# Fitting a miniprotein to a mostly polar face of a DUF5615 protein

A surface rich in charged and polar side chains is awkward to bind, because every group that gives up its water needs a well-placed partner in return. This site, on a DUF5615 domain-containing protein from Lewinellaceae, posed that problem: lysines, arginines and an aspartate surrounded a modest amount of hydrophobic surface.

Target sequence: MKFLVDTQLPFKLAVALRRMGFEASHTTDYKNGHLLDDEKIREIAIENQQVIITKDADFFNAYILFGAPPKVLYLTFGNISNKALLTYFQDHFEAIYDLFDADSEIIELSRAGYADRTLST

Starting binder, 94 residues: GLSPEEQYRGMQRLTDEFYAEYDALEAEWRRRKEAQGQPPSEDESFADEDNQGMPYLDEDGNYAYYDPRTGETVTASTAAELLARLRAALRARL

Computed backbone of the complex, before any changes:
């Protein structure tokens, strides 16, 4: 299972996920990746079978309208330091990974922990 | 030039190595502060991590790094060259 960290999130998050043994990329790993809009990032994630990790509601809204793919890890911390962000991922990401592996499609991660937001079909 | 896959993997190696160096320098900075009787809090870091720049591949396939502290961009034709320059800049902040 592969993950794509959105431009608005730190590339250190992708590094941390790789150190934890997960396959993770940052949008800036791609040529001109810092300039990609949300539609192009979704296209890349679909083509490469990546779960998007983002704080941008546009990806959540696209899931509501069109469903998966792509699957989405949606972050709603608000203003958060990189250290605190990484701590929440260290605490929760294995459980989140297991949910995506069990066919969950969208998961919210917040200061309250994680919640499965997958729509019933 | 390099293939898109080679460029992509080069960026991952660059960011992996950059944060390996960053973590080593953070640990050294903390050891120096503790030895001076000035242990930093858990919220303090050797460099402003939340104001770190972003490496990227430009449209010509060059490796680049934007530093928001200075507003300057450093560009190199190889990941190894950019990493060497970023390591030097990090060490200068120690």
């Amino acid at each position: 299972m592969k993950f794509l960290v959105d431009t608005q999130l730190p590339f250190k998050l992708a590094v941390a996920l790789r150190r934890m043994g997960f396959e993770a990329s940052h949008t800036t790993d791609y040529k001109n990746g810092h300039l990609l809009d949300d539609e192009k990032i979704r296209e890349i994630a679909i083509e490469n079978q990546q779960v998007i990790i983002t704080k941008d509601a546009d990806f959540f809204n696209a899931y509501i309208l069109f469903g998966a793919p792509p699957k989405v890890l949606y972050l709603t911390f608000g203003n958060i330091s990189n250290k605190a962000l990484l701590t929440y991922f260290q605490d929760h990401f294995e459980a989140i990974y297991d949910l995506f592996d069990a066919d969950s499609e969208i998961i919210e991660l917040s200061r309250a922990g994680y919640a499965d937001r997958t729509l019933s079909t | 030039g390099l293939s898109p896959e080679e460029q992509y993997r080069g960026m991952q190696r660059l960011t992996d190595e950059f944060y390996a160096e960053y973590d080593a320098l953070e640990a050294e900075w903390r050891r120096r502060k503790e030895a001076q009787g000035q242990p930093p809090s858990e919220d303090e870091s050797f460099a402003d991590e939340d104001n770190q720049g972003m490496p990227y591949l430009d449209e010509d396939g060059n490796y680049a790094y934007y530093d928001p502290r200075t507003g300057e961009t450093v560009t190199a034709s190889t990941a190894a060259e950019l990493l060497a320059r970023l390591r030097a800049a990090l060490r200068a902040r120690l």

Structures and outcomes were both computed, with every effect below resting on how a structure prediction model rated the interface and none on measurement.

In the starting model, the binder's first helix lay across target Phe11, Val15, Arg18, Arg19, Ser25 and Asp29. A binder loop reached target Lys12 and Ser81 to Lys83, and a short binder strand ran beside the target segment from Thr28 to His34. Each mutant was made from the baseline, meaning the best design up to that point, and compared with it. Swaps always refer to binder residues.

## Met11→Arg/Asp16→Thr

Following Met11→Arg/Asp16→Thr, predicted binding was greatly reduced. On the binder's first helix, Met11 had rested against target Asp29, and Asp16 had formed a salt bridge with target Arg18. Threonine cannot supply that charge, and an arginine near an aspartate helps only if the geometry suits. The model could not place this mutant reliably, so neither swap could be singled out, and both were dropped.

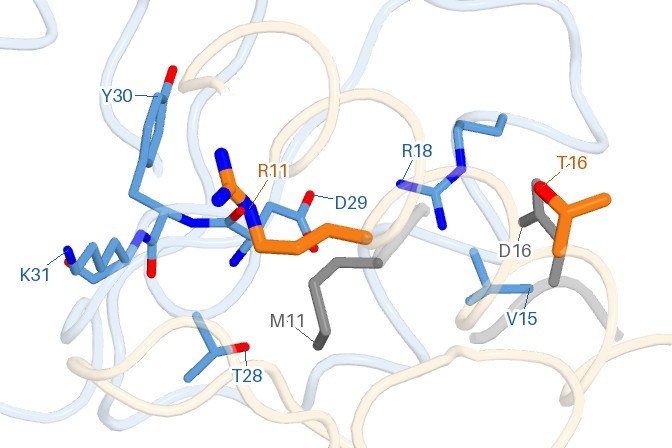
Met11→Arg/Asp16→Thr laid onto the baseline pose near target Arg18 and Asp29, with old side chains gray, new ones orange and target residues blue. These views use one predicted model apiece and draw its polar contacts as dashes; the discussion ignores those that don't recur across predictions.

## Leu57→Phe/Asp60→Trp

With Leu57→Phe/Asp60→Trp, the binder was expected to bind far worse. Leu57, on the strand, had packed against target Tyr30 and Lys31 while its backbone hydrogen-bonded to that of target Asn32. Phenylalanine kept the packing and reached target Asp29, but lost the backbone bond. Binder Glu59 also lost its backbone bonds to target Lys31 and Asn32, as did binder Glu49 to target Asn82.

In the adjoining loop, Asp60 had only grazed target Lys31, and tryptophan found no lasting partner. The added bulk may have pushed the backbones apart, and the pair was discarded.

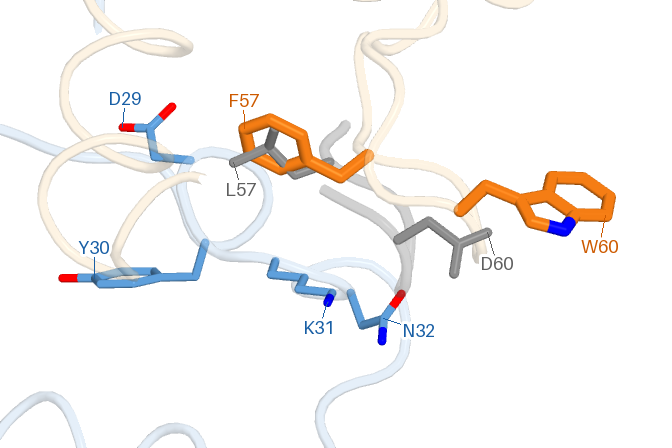
Leu57→Phe/Asp60→Trp beside target Asp29, Tyr30, Lys31 and Asn32.

## Ser45→Gln/Asp58→Val

Between Ser45→Gln/Asp58→Val and the baseline, the predicted advantage went to the baseline. Loop position 45 had no consistent contact with either side chain, and strand position 58 merely brushed target Lys31 and Asn32 in both forms. The losses appeared elsewhere, as binder Glu49 and Asp50 let go of the target around Ser81 and Asn82. A change in loop shape was possible, but the swapped residues' own contacts offered no explanation. Neither swap was kept.

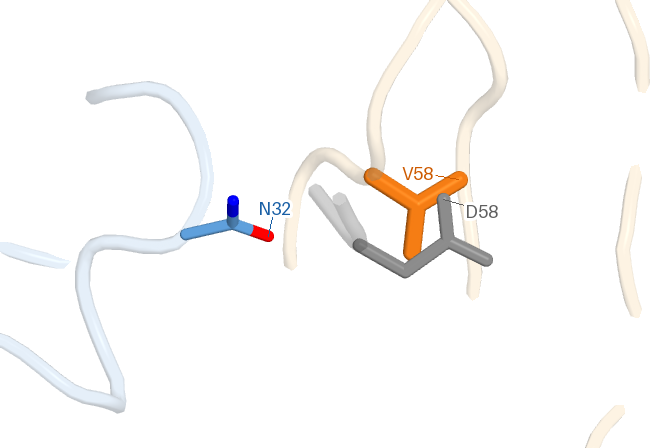
Asp58→Val near target Asn32.

## Glu42→Leu

Glu42→Leu neither helped nor hurt predicted binding. This loop residue hydrogen-bonded to target Lys83 through its own backbone, and leucine did the same. A main-chain contact can survive a complete change in side-chain chemistry, which probably accounted for the tolerance. With nothing gained, Glu42 stayed.

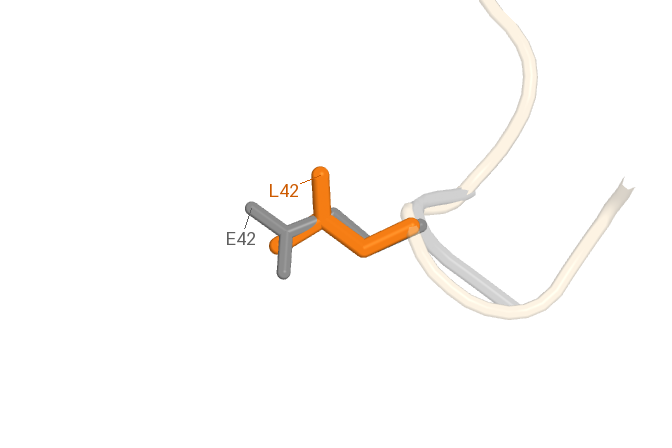
Glu42→Leu, with no target residue close enough to be drawn.

## Asp50→Ala/Leu57→Arg

Under Asp50→Ala/Leu57→Arg, modelled binding was much worse. Asp50, in the loop, had lain against target Ser81 and hydrogen-bonded to the backbone of target Asn82, which alanine's methyl group cannot do. Arginine at 57 replaced a compact hydrophobe with a positive charge next to target Lys31. Either could have been costly, but no dependable bound arrangement emerged to show which, and the baseline stood.

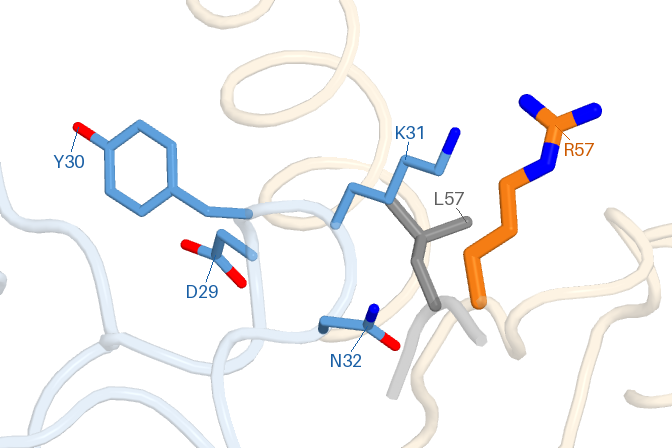
Leu57→Arg laid onto the baseline pose, beside target Asp29, Tyr30, Lys31 and Asn32.

## Asp23→Glu

Asp23→Glu seemed to enhance predicted affinity. Both acids formed a salt bridge from the first helix to target Arg19, but glutamate is longer by a methylene. One helical turn away, binder Tyr19 exchanged a backbone hydrogen bond to that arginine for packing against it. The extra reach may have let the arginine pair with the acid while lying against the tyrosine. This mutant became the baseline.

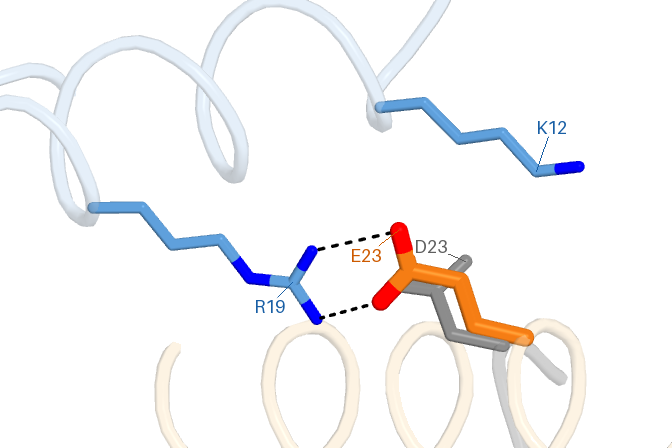
Asp23→Glu with target Lys12 and Arg19.

## Gln52→Asp

After Gln52→Asp, computed binding was essentially unaltered. The loop glutamine had only skimmed target Lys12, whereas aspartate formed a salt bridge with it. Meanwhile, binder Glu49 lost its packing against target Asn82. Exposed ion pairs often earn little, since water already solvates both charges well, and that may have applied here. Gln52 was retained.

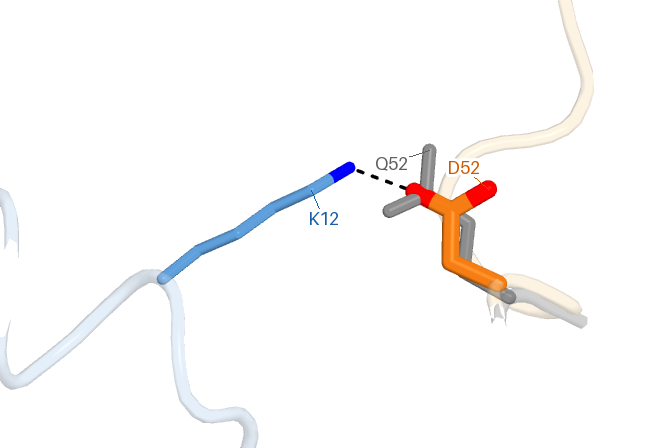
Gln52→Asp with target Lys12.

## Thr15→Lys/Arg87→Lys

With Thr15→Lys/Arg87→Lys, the binder was predicted to bind better. Thr15, on the first helix, had packed against target Phe11 and hydrogen-bonded to target Arg18. Lysine preserved the packing and traded that bond for a hydrogen bond to target Thr28 and a salt bridge with target Asp29. Its hydrocarbon stem and charged tip suited a spot where an aromatic ring sat close to an acid.

Elsewhere, binder Gln12 gained packing on target Asp29, binder Asp50 added a hydrogen bond to target Asn82, and binder Met54 shifted from target His34 to Phe11. Position 87, on the second helix, had no persistent target contact before or after. That made Lys15 the likelier contributor, although the swaps were not separated. Both entered the baseline.

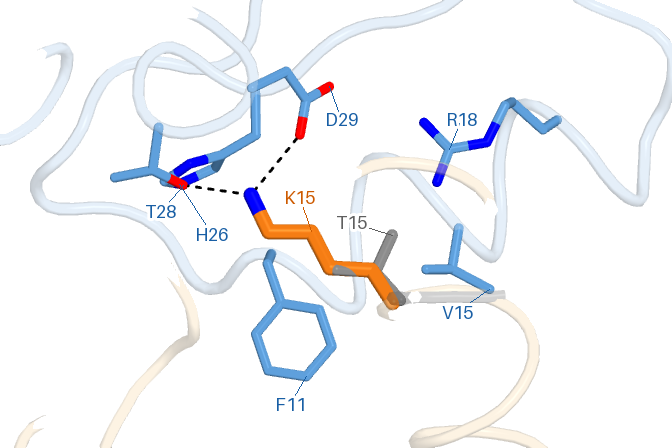
Thr15→Lys among target Phe11, Val15, Arg18, His26, Thr28 and Asp29.

## Pro55→Met

Pro55→Met tied with the baseline in predicted binding. Like proline, methionine at this loop position packed against target Phe11 and made a backbone hydrogen bond to target Thr28. Binder Met54 moved from target Phe11 and His26 toward His34, and binder Leu57 lost touch with target Tyr30. The proline ring thus appeared dispensable, but the swap brought no benefit and was not adopted.

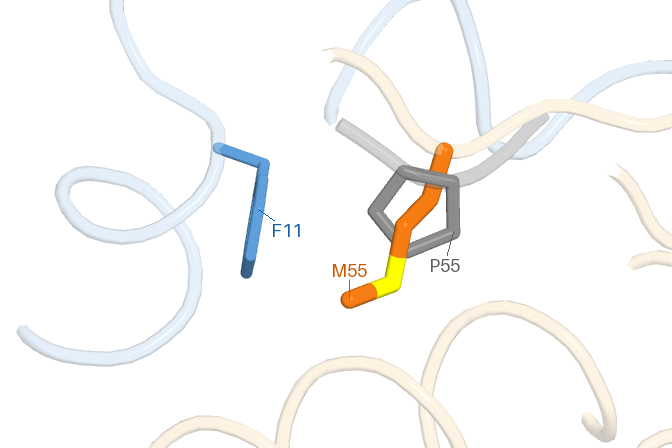
Pro55→Met against target Phe11.

## Tyr8→Phe/Gln52→Glu

When Tyr8→Phe/Gln52→Glu was evaluated, it made no real difference to modelled binding. On the first helix, phenylalanine kept Tyr8's packing against target Ser25, Asp29 and Tyr30, but had no hydroxyl to bond with that serine. Gln52 was hydrogen-bonded to target Lys12 in this baseline, and glutamate made only glancing contact. Neither hydrogen bond looked essential, which suggested that the ring mattered more than the hydroxyl at position 8. The baseline was unchanged.

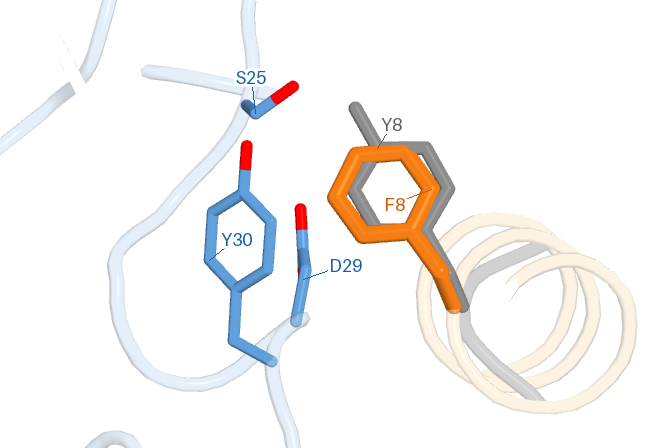
Tyr8→Phe with target Ser25, Asp29 and Tyr30.

## Tyr56→His/Leu57→Trp

Under Tyr56→His/Leu57→Trp, predicted binding was worse. Histidine maintained Tyr56's packing against target Thr28 and His34. Tryptophan still lay on target Tyr30 and Lys31 and added a hydrogen bond to the backbone of target Asp29, but the strand's backbone pairing with target Asn32 disappeared.

Binder Gln7 picked up target Lys31, while binder Tyr8 came away from target Ser25 and binder Pro55 lost its bond to target Thr28. The new contacts apparently did not repay the disturbance to the old ones, and both swaps were set aside.

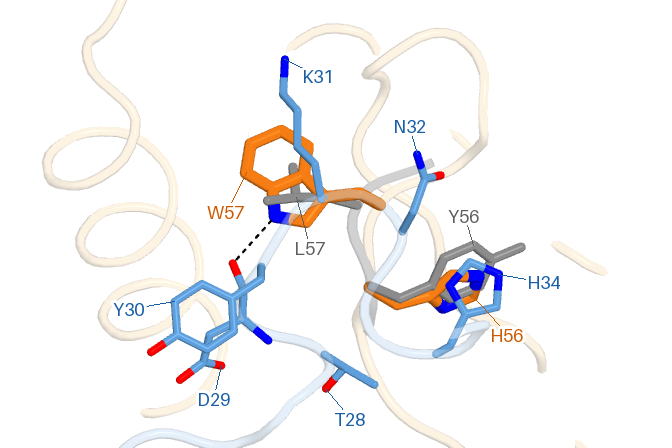
Tyr56→His/Leu57→Trp along target Thr28 to Asn32 and His34.

## Lys15→Phe

Lys15→Phe appeared to diminish predicted affinity sharply. Phenylalanine still packed against target Phe11, but could offer neither the hydrogen bond to target Thr28 nor the salt bridge with target Asp29. Packing was also lost from binder Gln12 to target Asp29, Asp50 to target Ser81, and Met54 to target Phe11. As a single swap, this gave good reason to infer that the position needed a polar tip as well as hydrocarbon. Lys15 remained.

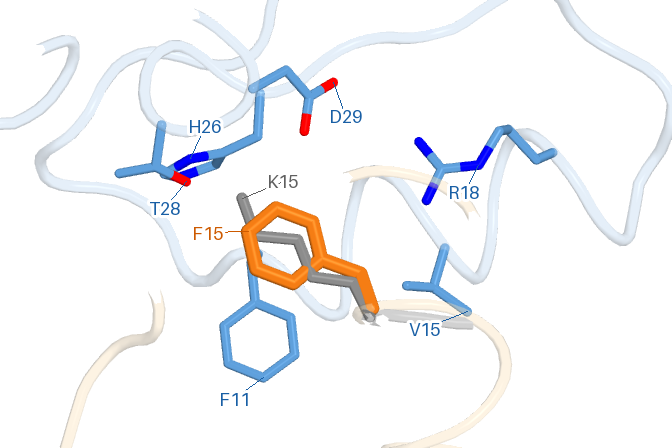
Lys15→Phe among target Phe11, Val15, Arg18, His26, Thr28 and Asp29.

## Tyr19→Lys/Glu23→Tyr

Following Tyr19→Lys/Glu23→Tyr, computed binding fell steeply. Binder Tyr19 had covered target Lys12, Val15 and Arg19, with Glu23 pairing with the same arginine. The swaps put a positive charge among basic residues and removed the acid that complemented them. The model settled on no convincing complex, so this electrostatic reading was only an inference, and the pair was rejected.

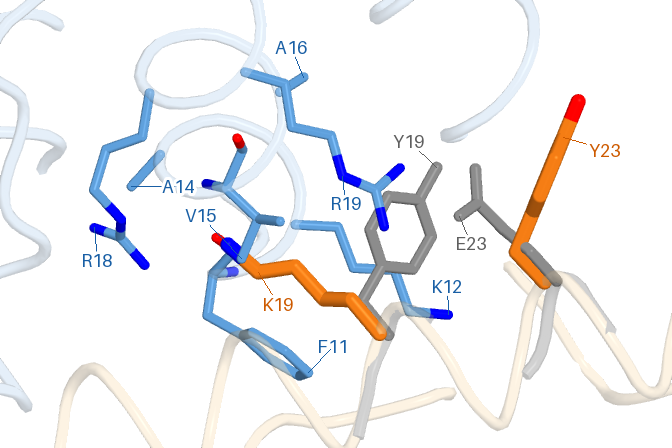
Tyr19→Lys/Glu23→Tyr laid onto the baseline pose, near target Phe11, Lys12, Val15, Arg18 and Arg19.

## Asp50→Gln/Leu57→His

With Asp50→Gln/Leu57→His, the binder was expected to bind less well. Glutamine preserved Asp50's hydrogen bonds to target Asn82 and its packing on target Ser81, though not its packing on the asparagine. Histidine kept only the contact with target Lys31, giving up Tyr30 and the backbone bond to Asn32. Binder Glu59 lost its bond to target Lys31, and binder Gln52 its bond to target Lys12. Neither swap was carried forward.

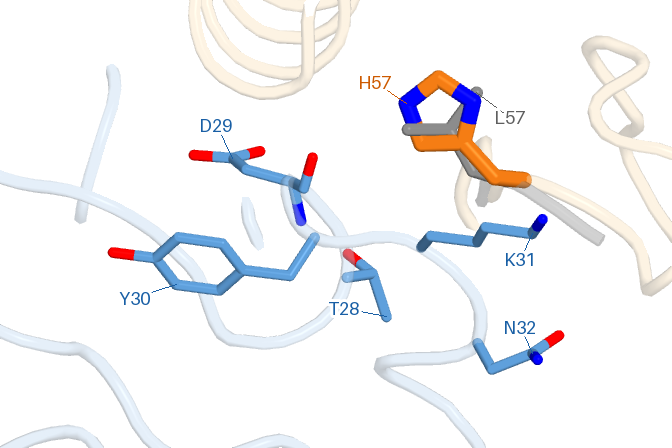
Leu57→His beside target Thr28, Asp29, Tyr30, Lys31 and Asn32.

## Gln52→Glu/Pro55→Met

Gln52→Glu/Pro55→Met came out level with the baseline in predicted binding. This time Glu52 packed against target Pro10, Phe11 and Lys12, hydrogen-bonded to the Phe11 backbone and formed a salt bridge with the lysine. Met55 reproduced proline's contacts. However, binder Asp50 lost a hydrogen bond to target Asn82, and binder Met54 again left target Phe11 and His26 for His34. Gains and losses along the loop may have cancelled, and the baseline was kept.

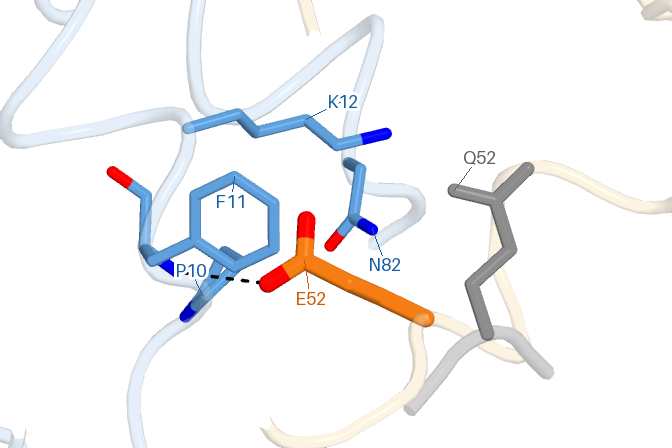
Gln52→Glu with target Pro10, Phe11, Lys12 and Asn82.

## Leu57→His

Evaluated alone, Leu57→His hurt predicted binding. Histidine again touched target Lys31 but lost Tyr30 and the backbone pairing with Asn32, and binder Glu59 again released target Lys31. This swap was therefore enough to explain the decline seen when it accompanied Asp50→Gln.

Phenylalanine, tryptophan and histidine had each come with the loss of the same backbone bond. Leucine, which was retained, probably fitted this space in a way that let the main chains meet.

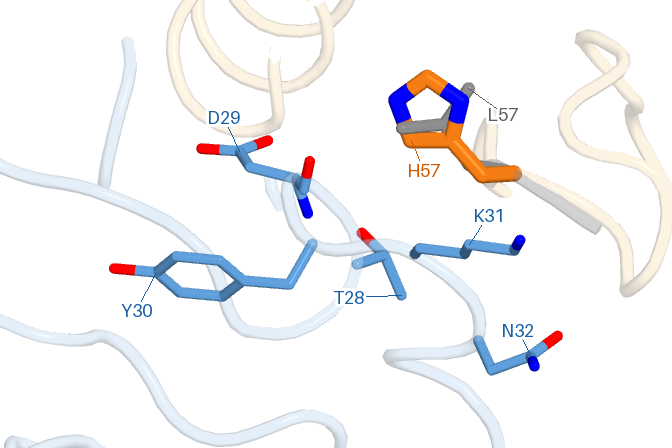
Leu57→His with target Thr28, Asp29, Tyr30, Lys31 and Asn32.

## Lys15→Ile/Tyr22→Gln

Under Lys15→Ile/Tyr22→Gln, modelled binding was far worse. Isoleucine retained the packing on target Phe11 but left Thr28 and Asp29 without lysine's amino group. Helix position 22 had no stable target contact in either form. Binder Tyr8 lost target Ser25 and binder Gln12 lost its packing on target Asp29, although binder Glu49 gained a hydrogen bond to target Asn82. The resemblance to Lys15→Phe pointed to position 15, without excluding an indirect effect from position 22. Both swaps were dropped.

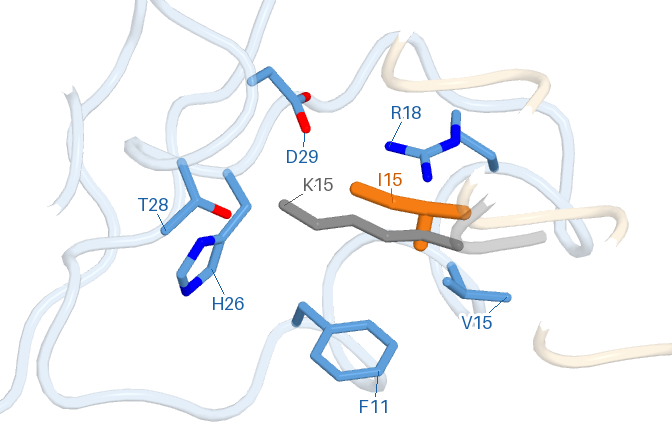
Lys15→Ile among target Phe11, Val15, Arg18, His26, Thr28 and Asp29.

## The resulting design

The best design carried Thr15→Lys/Asp23→Glu/Arg87→Lys. It was predicted to bind far better than the starting binder, and its interface was modelled with confidence.

Final sequence: GLSPEEQYRGMQRLKDEFYAEYEALEAEWRRRKEAQGQPPSEDESFADEDNQGMPYLDEDGNYAYYDPRTGETVTASTAAELLARLKAALRARL

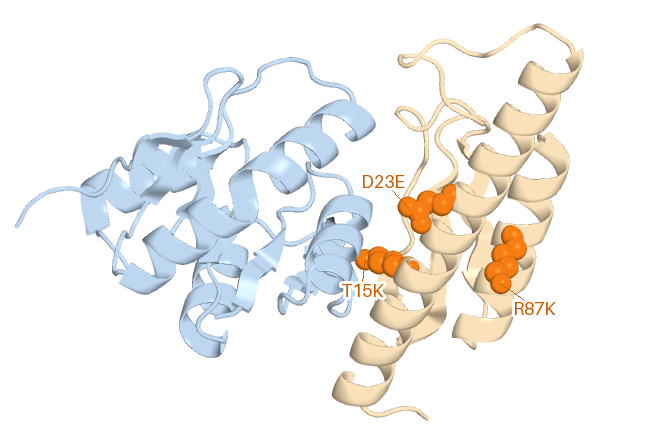
The final complex, with the target pale blue, the binder pale orange and the side chains that differ from the start as orange spheres.

## What this target wanted from a binder

On the first helix, the predictions favored lysine at binder position 15, packing on target Phe11 while reaching Thr28 and Asp29, and glutamate over aspartate at 23, opposite target Arg19. The favored design also kept binder Tyr19 over target Lys12, Val15 and Arg19, Asp16 against target Arg18, and Met11 against target Asp29, though these were changed only in pairs. An aromatic ring at binder position 8 and the hydrogen bonds from binder Gln12, which was never varied, covered the region around target Ser25 and Asp29.

On the strand, the predictions favored leucine at 57, with backbone bonds from that residue and binder Glu59 to the target's Lys31 and Asn32 segment. In the loop, they were consistent with a hydrogen-bonding side chain at 50, facing target Asn82. Binder positions 42, 52 and 55 tolerated the alternatives tried, and new salt bridges to target Lys12 brought no net gain.

The predictions argued against purely hydrophobic side chains at 15, against rings or arginine at 57, and against giving up both the ring at 19 and the acid at 23 opposite the target's basic patch.